The binding site on this Hpt domain-containing protein from Mesorhizobium posed a problem of mixed chemistry. Its mostly helical surface combined a stretch rich in glycine and alanine, which offered little side chain to grip, with a few large hydrophobic residues and several arginines. A binder had to accommodate all three at once.

The target sequence was: MISDPWNQIRKRFVERCRGDLHRLRESRSSGAYRDSAETLSVLVAIAHSLAGAGGTLGFPEISSRAVELESLLIEGKIDDRTSAALDQLIQAVETVSDRSD

The starting minibinder, 83 residues long, was: SKAKELVRILRNQLYFLKPYEPEESKKLLKEVEKNKDDEEKLKEVMRKVRKVLKEVKEKYKDEMEERNIEIVEDFEIIDEKES

A model of the two together, with the target as the first chain:
């Protein structure tokens, strides 16, 4: 098998996106990050990790949406902009997660 | 170009590292920006960044497992392929 290290790393990232997608959707639906510092902290960590990993692996839409969401969360601006940024990140992650390869 | 690719990778990995190693990340990012066109110096910065990533992964292993966070560390494979 001709191995491409980038394909293997991208494949693991796509599988992580599937798990993160479920967590992001639950967070969006429940709104728990508005009421719980622990839940907010977890959402910040997910966004931060996706921003770094996405940018590293050539998924700039995930990276830029994650940076925007993280910035709003850290500033404590929990409003319609935060909800929209979360929706945009979910959409970018869905695009990557729906691909089989 | 290889230099552009290295800069992109390094900027994103240093973004990830910032909350864990804020001073070292800032220092290494300055080295990246100073040497944007110097592939050999960027490769040296890459080696330093990979070492910091490994140290951060070990130091914060329990916290990262609790939060289900993974570090993208497989750049050792990529670096070895190019050498």
């Amino acid at each position: 098998m001709i191995s491409d290290p980038w394909n293997q790393i991208r494949k693991r990232f796509v599988e992580r996106c599937r798990g993160d997608l479920h967590r992001l959707r639950e967070s969006r639906s429940s709104g728990a990050y508005r009421d719980s510092a622990e839940t907010l902290s977890v959402l910040v960590a997910i966004a931060h990790s996706l921003a770094g990993a996405g940018g590293t692996l050539g998924f700039p839409e995930i990276s830029s949406r994650a940076v925007e969401l993280e910035s709003l969360l850290i500033e404590g601006k929990i409003d319609d902009r935060t909800s929209a940024a979360l929706d945009q990140l979910i959409q970018a992650v869905e695009t990557v997660s729906d691909r089989s390869d | 170009s290889k230099a552009k690719e290295l800069v992109r990778i390094l900027r994103n990995q240093l973004y990830f590292l910032k909350p864990y190693e804020p001073e070292e990340s800032k220092k290494l990012l300055k080295e990246v920006e100073k040497n944007k066109d110097d592939e050999e110096k960027l490769k040296e910065v890459m080696r330093k960044v990979r070492k910091v990533l490994k140290e951060v992964k070990e130091k914060y292993k329990d916290e990262m497992e609790e939060r289900n966070i993974e570090i993208v560390e497989d750049f050792e494979i990529i670096d070895e392929k190019e050498s």

All structures and outcomes described here were computed predictions, and none was checked by experiment.

The starting binder met the target with two helices. On helix 1, binder R8, N12 and Q13 lay against target G55 and T56, while binder Y15, F16 and P19 gathered around target H48. Helix 4 ran from target R23, past R16 and R12, to P5 and W6. Each candidate was made from, and compared with, the best design up to that point, called the parent sequence. Mutations always refer to the binder.

## Candidate 1: K57F

The predicted consequence of K57F for complex formation was a large loss. Binder K57 sat on helix 3 with no steady target contact, yet the mutant could not be placed reliably on the target. The contacts did not explain this, although replacing a charged residue with an aromatic one may have disturbed the binder's own fold.

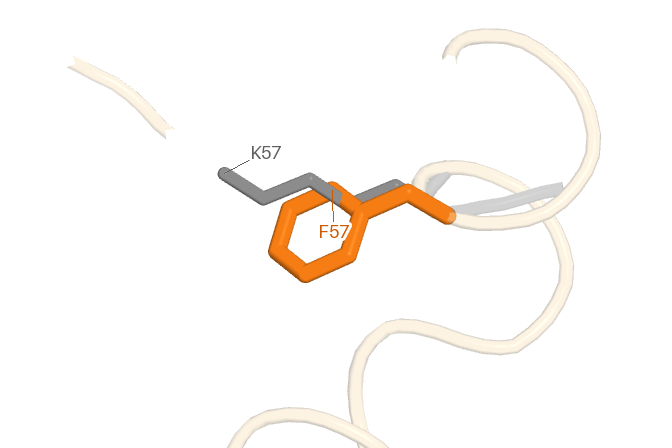
K57F laid onto the parent's pose, with the old side chain gray and the new one orange; target residues, blue in the close-ups, were too distant to draw. Dashes in these pictures mark polar contacts in a single prediction; the text follows the consensus of the predictions, so the two can differ.

## Candidate 2: E5D+F16Y+E70Q

With E5D+F16Y+E70Q, modelled affinity for the target worsened sharply. In the parent, binder E5 grazed target W6, binder F16 rested on target S49, and binder E70 lay against target R16. No credible binding arrangement survived. An added hydroxyl or the loss of a charge beside arginine could have mattered, but the mutations were not separated.

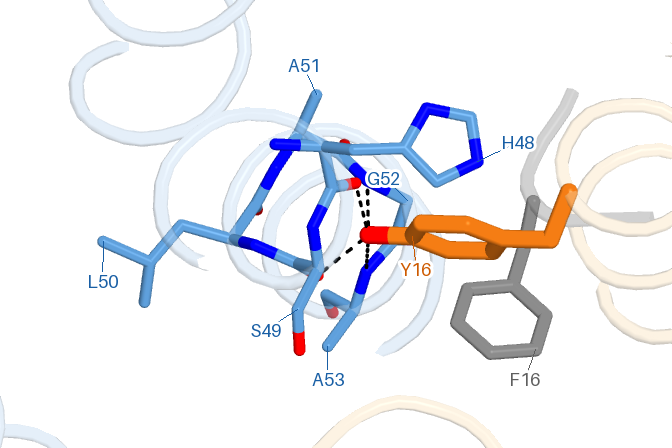
F16Y with target H48, S49, L50, A51, G52 and A53.

## Candidate 3: I9Q+Y15F+R67E

In this binder, I9Q+Y15F+R67E greatly reduced predicted binding. Binder I9 had touched target W6, binder Y15 had hydrogen-bonded to target E70, and binder R67 had bonded to target R23 and S41. The mutant's placement was uncertain. Phenylalanine lacks tyrosine's hydroxyl, glutamine made a greasy contact polar, and glutamate reversed a charge, so any of them might have contributed.

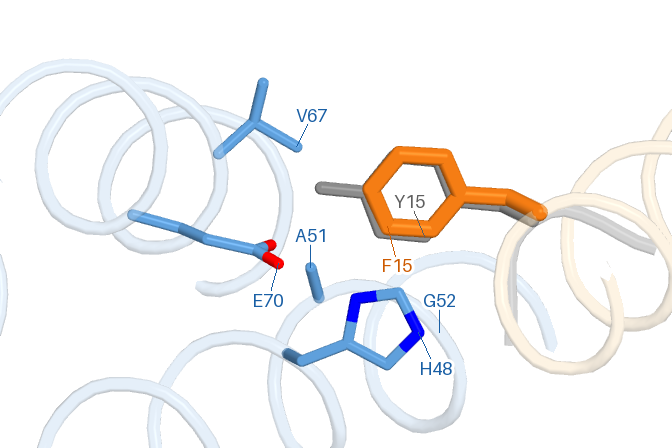
Y15F laid onto the parent's pose, with target H48, A51, G52, V67 and E70.

## Candidate 4: I9Y+F16W+K81Y

For the I9Y+F16W+K81Y variant, computed affinity declined steeply. Large aromatic side chains replaced residues lying against target W6, target S49 and, marginally, target P5, and no well-defined complex emerged. Crowding was a plausible cause, though it could not be assigned to one position.

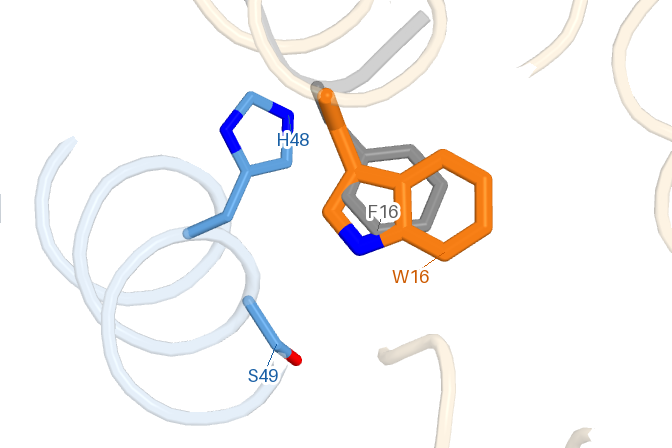
F16W beside target H48 and S49.

## Candidate 5: E70P

E70P was predicted to bind far more loosely than the parent sequence. The backbone of binder E70 had hydrogen-bonded to target R16, and the proline variant had no dependable fit. Proline lacks an amide hydrogen and restricts backbone geometry, so it may have distorted this part of helix 4.

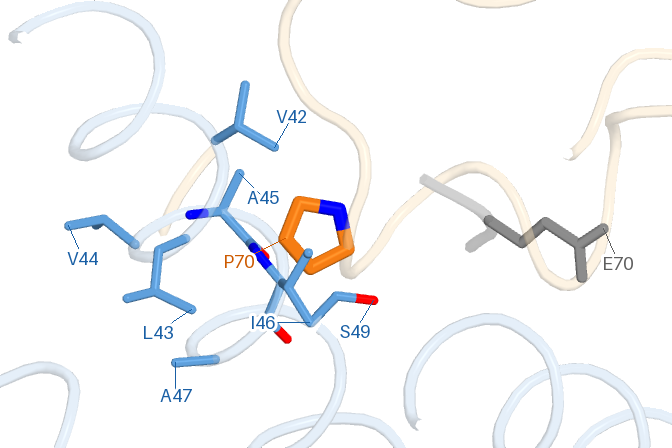
E70P laid onto the parent's pose, with target V42 through A47 and S49.

## Candidate 6: R8Q+E70W+K81I

R8Q+E70W+K81I brought a predicted gain in complex formation, and all three mutations entered the parent sequence. Where binder E70 had met only target R16, W70 spread across target I9, F13, R16, A53 and L57, and its backbone bonded to target S49. An indole ring suits such a patch, since it can cover hydrophobic side chains and lie along an arginine.

Binder Q8 kept the bond to the backbone of target G55 but not T56, and binder I81 made no steady contact. Nearby, the backbone of binder N68 picked up a bond to target R16. Tryptophan looked the likeliest contributor, though this candidate alone could not establish that.

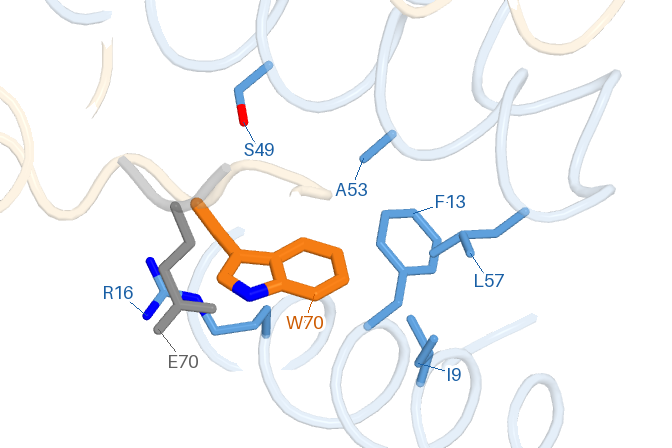
E70W among target I9, F13, R16, S49, A53 and L57.

## Candidate 7: N12L+Q13H+N68S

Expected affinity worsened greatly with N12L+Q13H+N68S. Each replaced residue had made hydrogen bonds: binder N12 to the backbone of target G55, binder Q13 to target T56, and binder N68 to target R16. With these amides exchanged together, the model found no convincing complex, and their separate importance stayed unresolved.

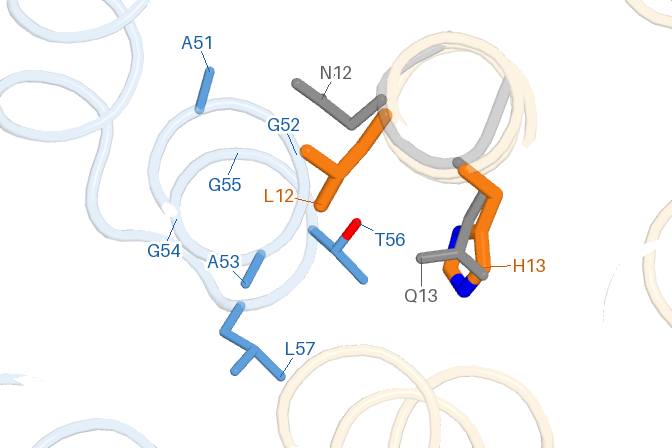
N12L+Q13H laid onto the parent's pose, with target A51 through L57.

## Candidate 8: F16Y+W70D+I77E

F16Y+W70D+I77E sharply reduced modelled binding. Binder W70 had covered the hydrophobic patch and binder I77 had leaned on target W6, and both became acids, which are costly to remove from water. Binder F16, beside target S49, also gained a hydroxyl. The mutant had no reliable placement, and no single mutation could be blamed.

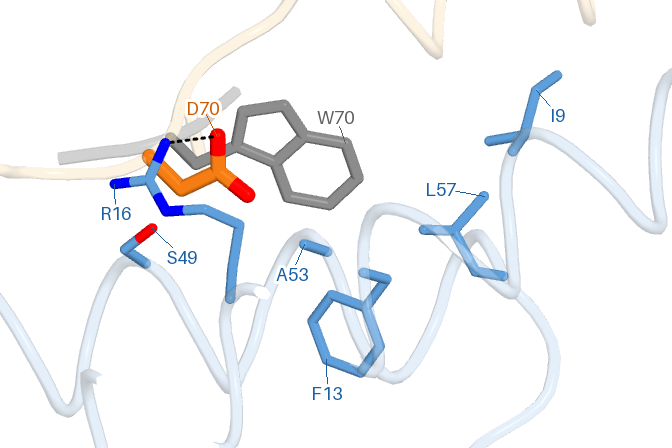
W70D with target I9, F13, R16, S49, A53 and L57.

## Candidate 9: W70E

For the W70E variant, predicted affinity fell a long way. Restoring the original glutamate removed the ring that had covered target F13 and its neighbours, leaving no trustworthy complex. Because binder Q8 and I81 remained, this reversion isolated position 70 and showed that the parent's modelled binding depended on the tryptophan.

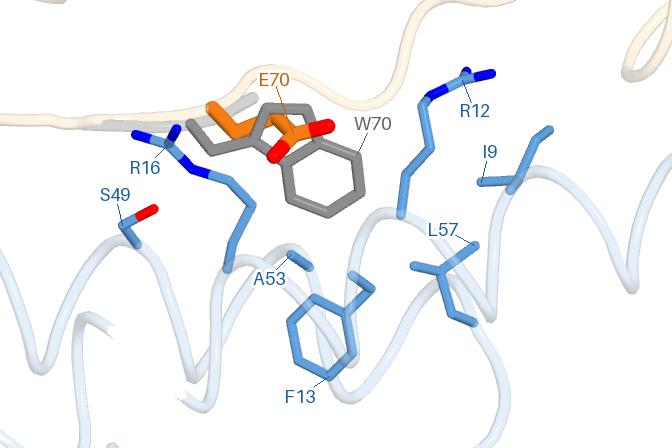
W70E with target I9, R12, F13, R16, S49, A53 and L57.

## Candidate 10: F16L

F16L was predicted to bind about as well as the parent sequence, and was not carried forward. Leucine preserved the backbone bond to target H48 and the contact with target S49, and also reached target G52. Binder W70 and V72 gave up some packing elsewhere. An aliphatic side chain apparently served as well as an aromatic one here.

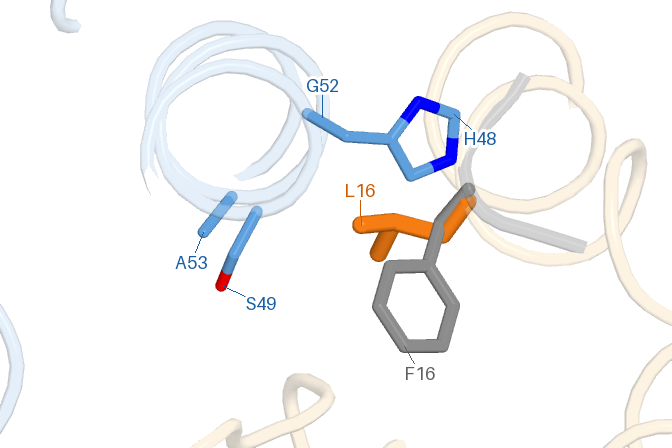
F16L beside target H48, S49, G52 and A53.

## Candidate 11: N12Q+I77F+E80D

The computed result of N12Q+I77F+E80D was a large loss in complex formation. Binder Q12, longer than asparagine by one methylene, bonded to target S63 instead of the G55 backbone, and binder Q8 lost its bond there too. Binder F77 extended its packing from target W6 to P5 and I9, while binder D80 fell out of contact with W6. Wider packing at one position evidently did not offset the other changes.

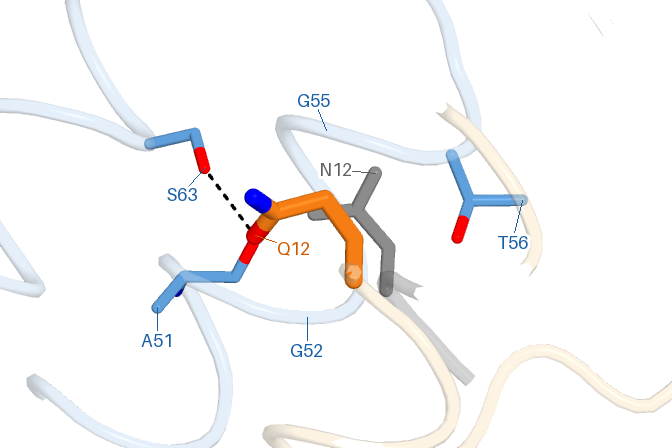
N12Q with target A51, G52, G55, T56 and S63.

## Candidate 12: Q13K

With Q13K, predicted affinity worsened markedly. Binder Q13 had hydrogen-bonded to target T56, whereas lysine found no lasting partner. The binder shifted, bringing its I71 onto target G52 and A53 but losing contacts made by its F16, N68 and W70. A neutral amide, able to donate and accept hydrogen bonds, probably suited the threonine better than a long cation did.

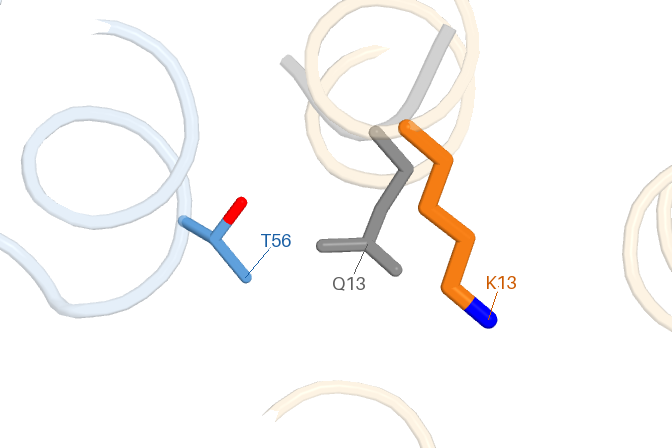
Q13K and target T56.

## Candidate 13: R67N

In this binder, R67N reduced expected binding. Asparagine retained the backbone bond to target R23 but lost arginine's salt bridge to target E38 and hydrogen bond to target S41. Binder W70 and V72 also lost some packing. The backbone bond could outlast a change of side chain, while the other two probably needed arginine's reach and charge.

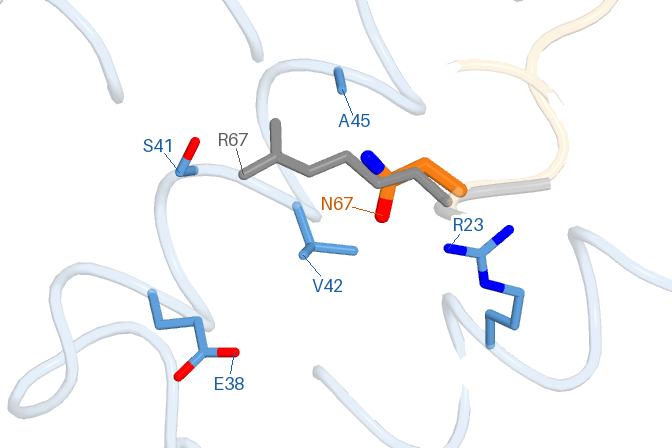
R67N with target R23, E38, S41, V42 and A45.

## Candidate 14: W70M

For the W70M variant, modelled affinity declined. Methionine still lay against target F13 and R16 and kept the backbone bond to target S49, but no longer reached target I9, A53 or L57. The penalty was milder than with glutamate, suggesting that hydrophobicity did part of the job and the indole's breadth added to it.

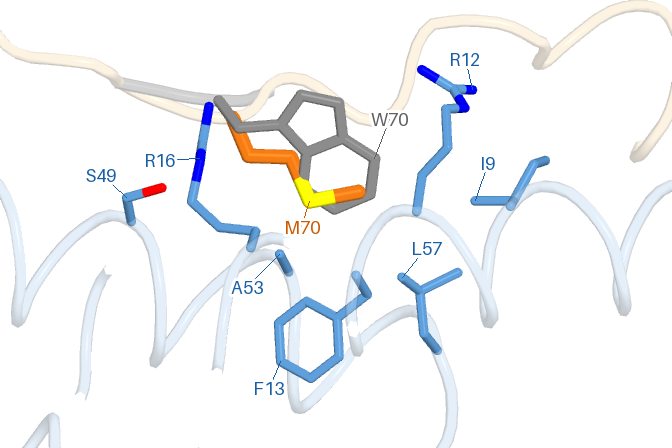
W70M among target I9, R12, F13, R16, S49, A53 and L57.

## Candidate 15: I9K+E76W+E80V

I9K+E76W+E80V gave a binder predicted to be much looser than the parent sequence. Binder I9 had only brushed target T56, as had binder E76 the target's I9, while binder E80 had rested on target W6. The mutant could not be positioned with confidence, and these modest contacts did little to explain so large a drop.

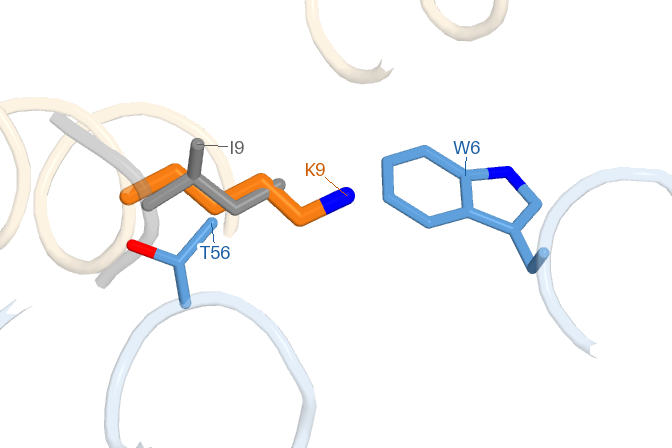
I9K with target W6 and T56.

## Candidate 16: Q13H

Q13H alone caused a large predicted loss in complex formation. Replacing the glutamine that bonded to target T56 left no well-defined complex. Histidine can form hydrogen bonds, but its rigid ring places them differently. Together with Q13K, this suggested that glutamine's particular geometry mattered more than polarity in general.

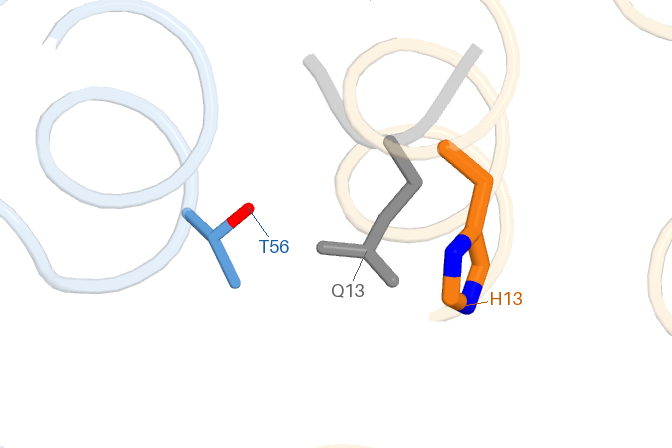
Q13H and target T56.

## Candidate 17: V72Q

Computed affinity for the target worsened with V72Q. Binder V72 had nestled against target A53, T56 and L57, whereas glutamine held no steady contact, and binder F16 and W70 lost some packing too. That largely nonpolar surface probably offered an amide little in exchange for leaving water.

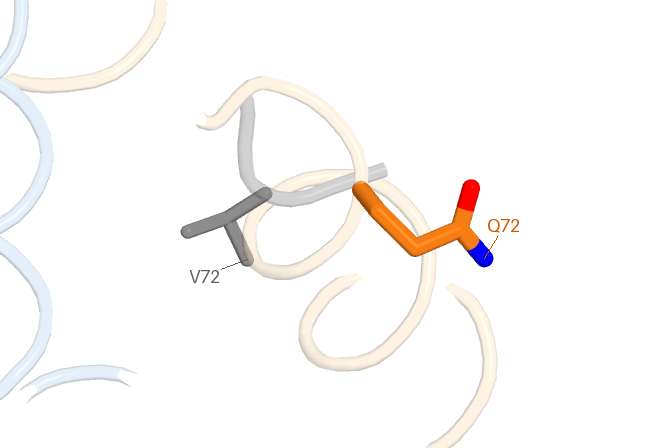
V72Q with the parent laid onto the new pose; no target residue was near enough to draw.

## Candidate 18: N68D

N68D greatly boosted predicted binding and joined the parent sequence. Binder N68 had hydrogen-bonded to target R16, but D68 bonded to target S49 as the binder shifted position. Binder R67 exchanged its links to target R23, E38 and S41 for a salt bridge with target D20. Binder E65 paired with target R23, and binder N12 gained contact with target G52.

An added acid near arginines might have suggested a direct salt bridge, yet D68 made none. The benefit more likely came from the rearranged interface as a whole.

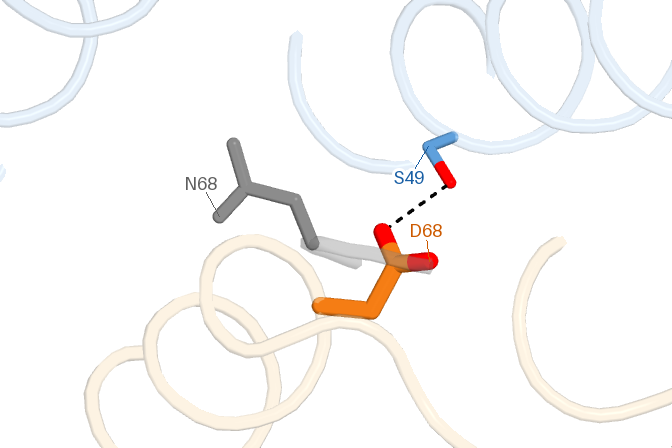
N68D and target S49, with the parent laid onto the new pose.

## Candidate 19: N12L

For the N12L variant, expected affinity dropped steeply. Leucine still touched target G55 and T56, but lost target G52 and the hydrogen bond to the G55 backbone. Binder Q8 also lost its bond to G55, binder Y15 left target V67, and binder D74 lost its salt bridge to target R16. Since leucine roughly matches asparagine in shape, the missing amide was the probable cause.

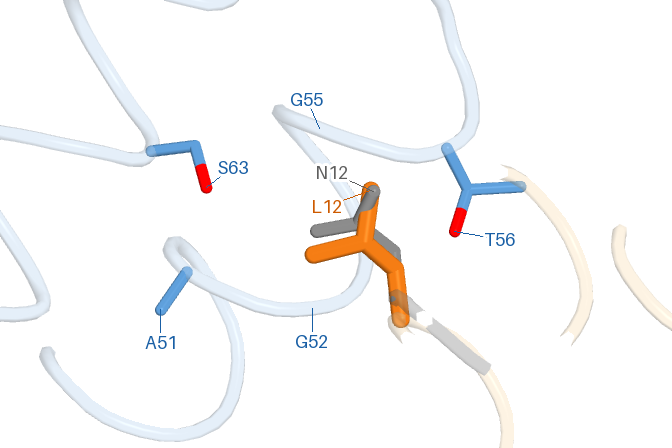
N12L with target A51, G52, G55, T56 and S63.

## The resulting design

The best design overall was candidate 18, which carried R8Q+N68D+E70W+K81I and was predicted to bind far better than the start.

Its sequence was: SKAKELVQILRNQLYFLKPYEPEESKKLLKEVEKNKDDEEKLKEVMRKVRKVLKEVKEKYKDEMEERDIWIVEDFEIIDEIES

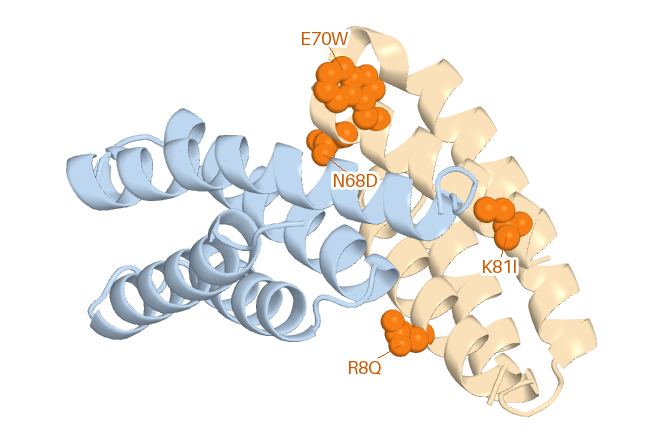
The whole final complex, with the target pale blue, the binder pale orange, and side chains that differ from the start as orange spheres.

## What this target wanted from a binder

On helix 1, the predictions favored neutral amides facing the target's glycine-rich stretch. Binder N12 was the clearest case, bonding to the backbone of target G55 as neither leucine nor glutamine did. Glutamine was preferred over lysine and histidine at binder position 13, although it was not among the final contacts. Binder Y15, F16 and P19 surrounded target H48, with Y15 also bonding to target E70, and position 16 accepted leucine as well as phenylalanine.

On helix 4, the predictions favored aspartate at 68, tryptophan at 70, arginine at 67 and nonpolar valine at 72. The last three preferences were established before the binder shifted. Afterwards, W70 packed only against target R16, and binder I71 and F75 covered target A53 in place of V72. Salt bridges joined binder E65 to target R23, binder R67 to target D20, and binder D74 to target R12 and R16, while binder I77, I78 and I81 covered the patch formed by target P5, W6 and I9.

The changes to avoid, according to the predictions, were removing the amides at binder 12 and 13, placing an acid or proline at 70, making 72 polar, trading arginine at 67 for a short neutral residue, and putting phenylalanine at 57. The favored binder offered precise hydrogen bonds to the target's backbone, hydrophobic cover for its nonpolar patches, and complementary charges around its arginines.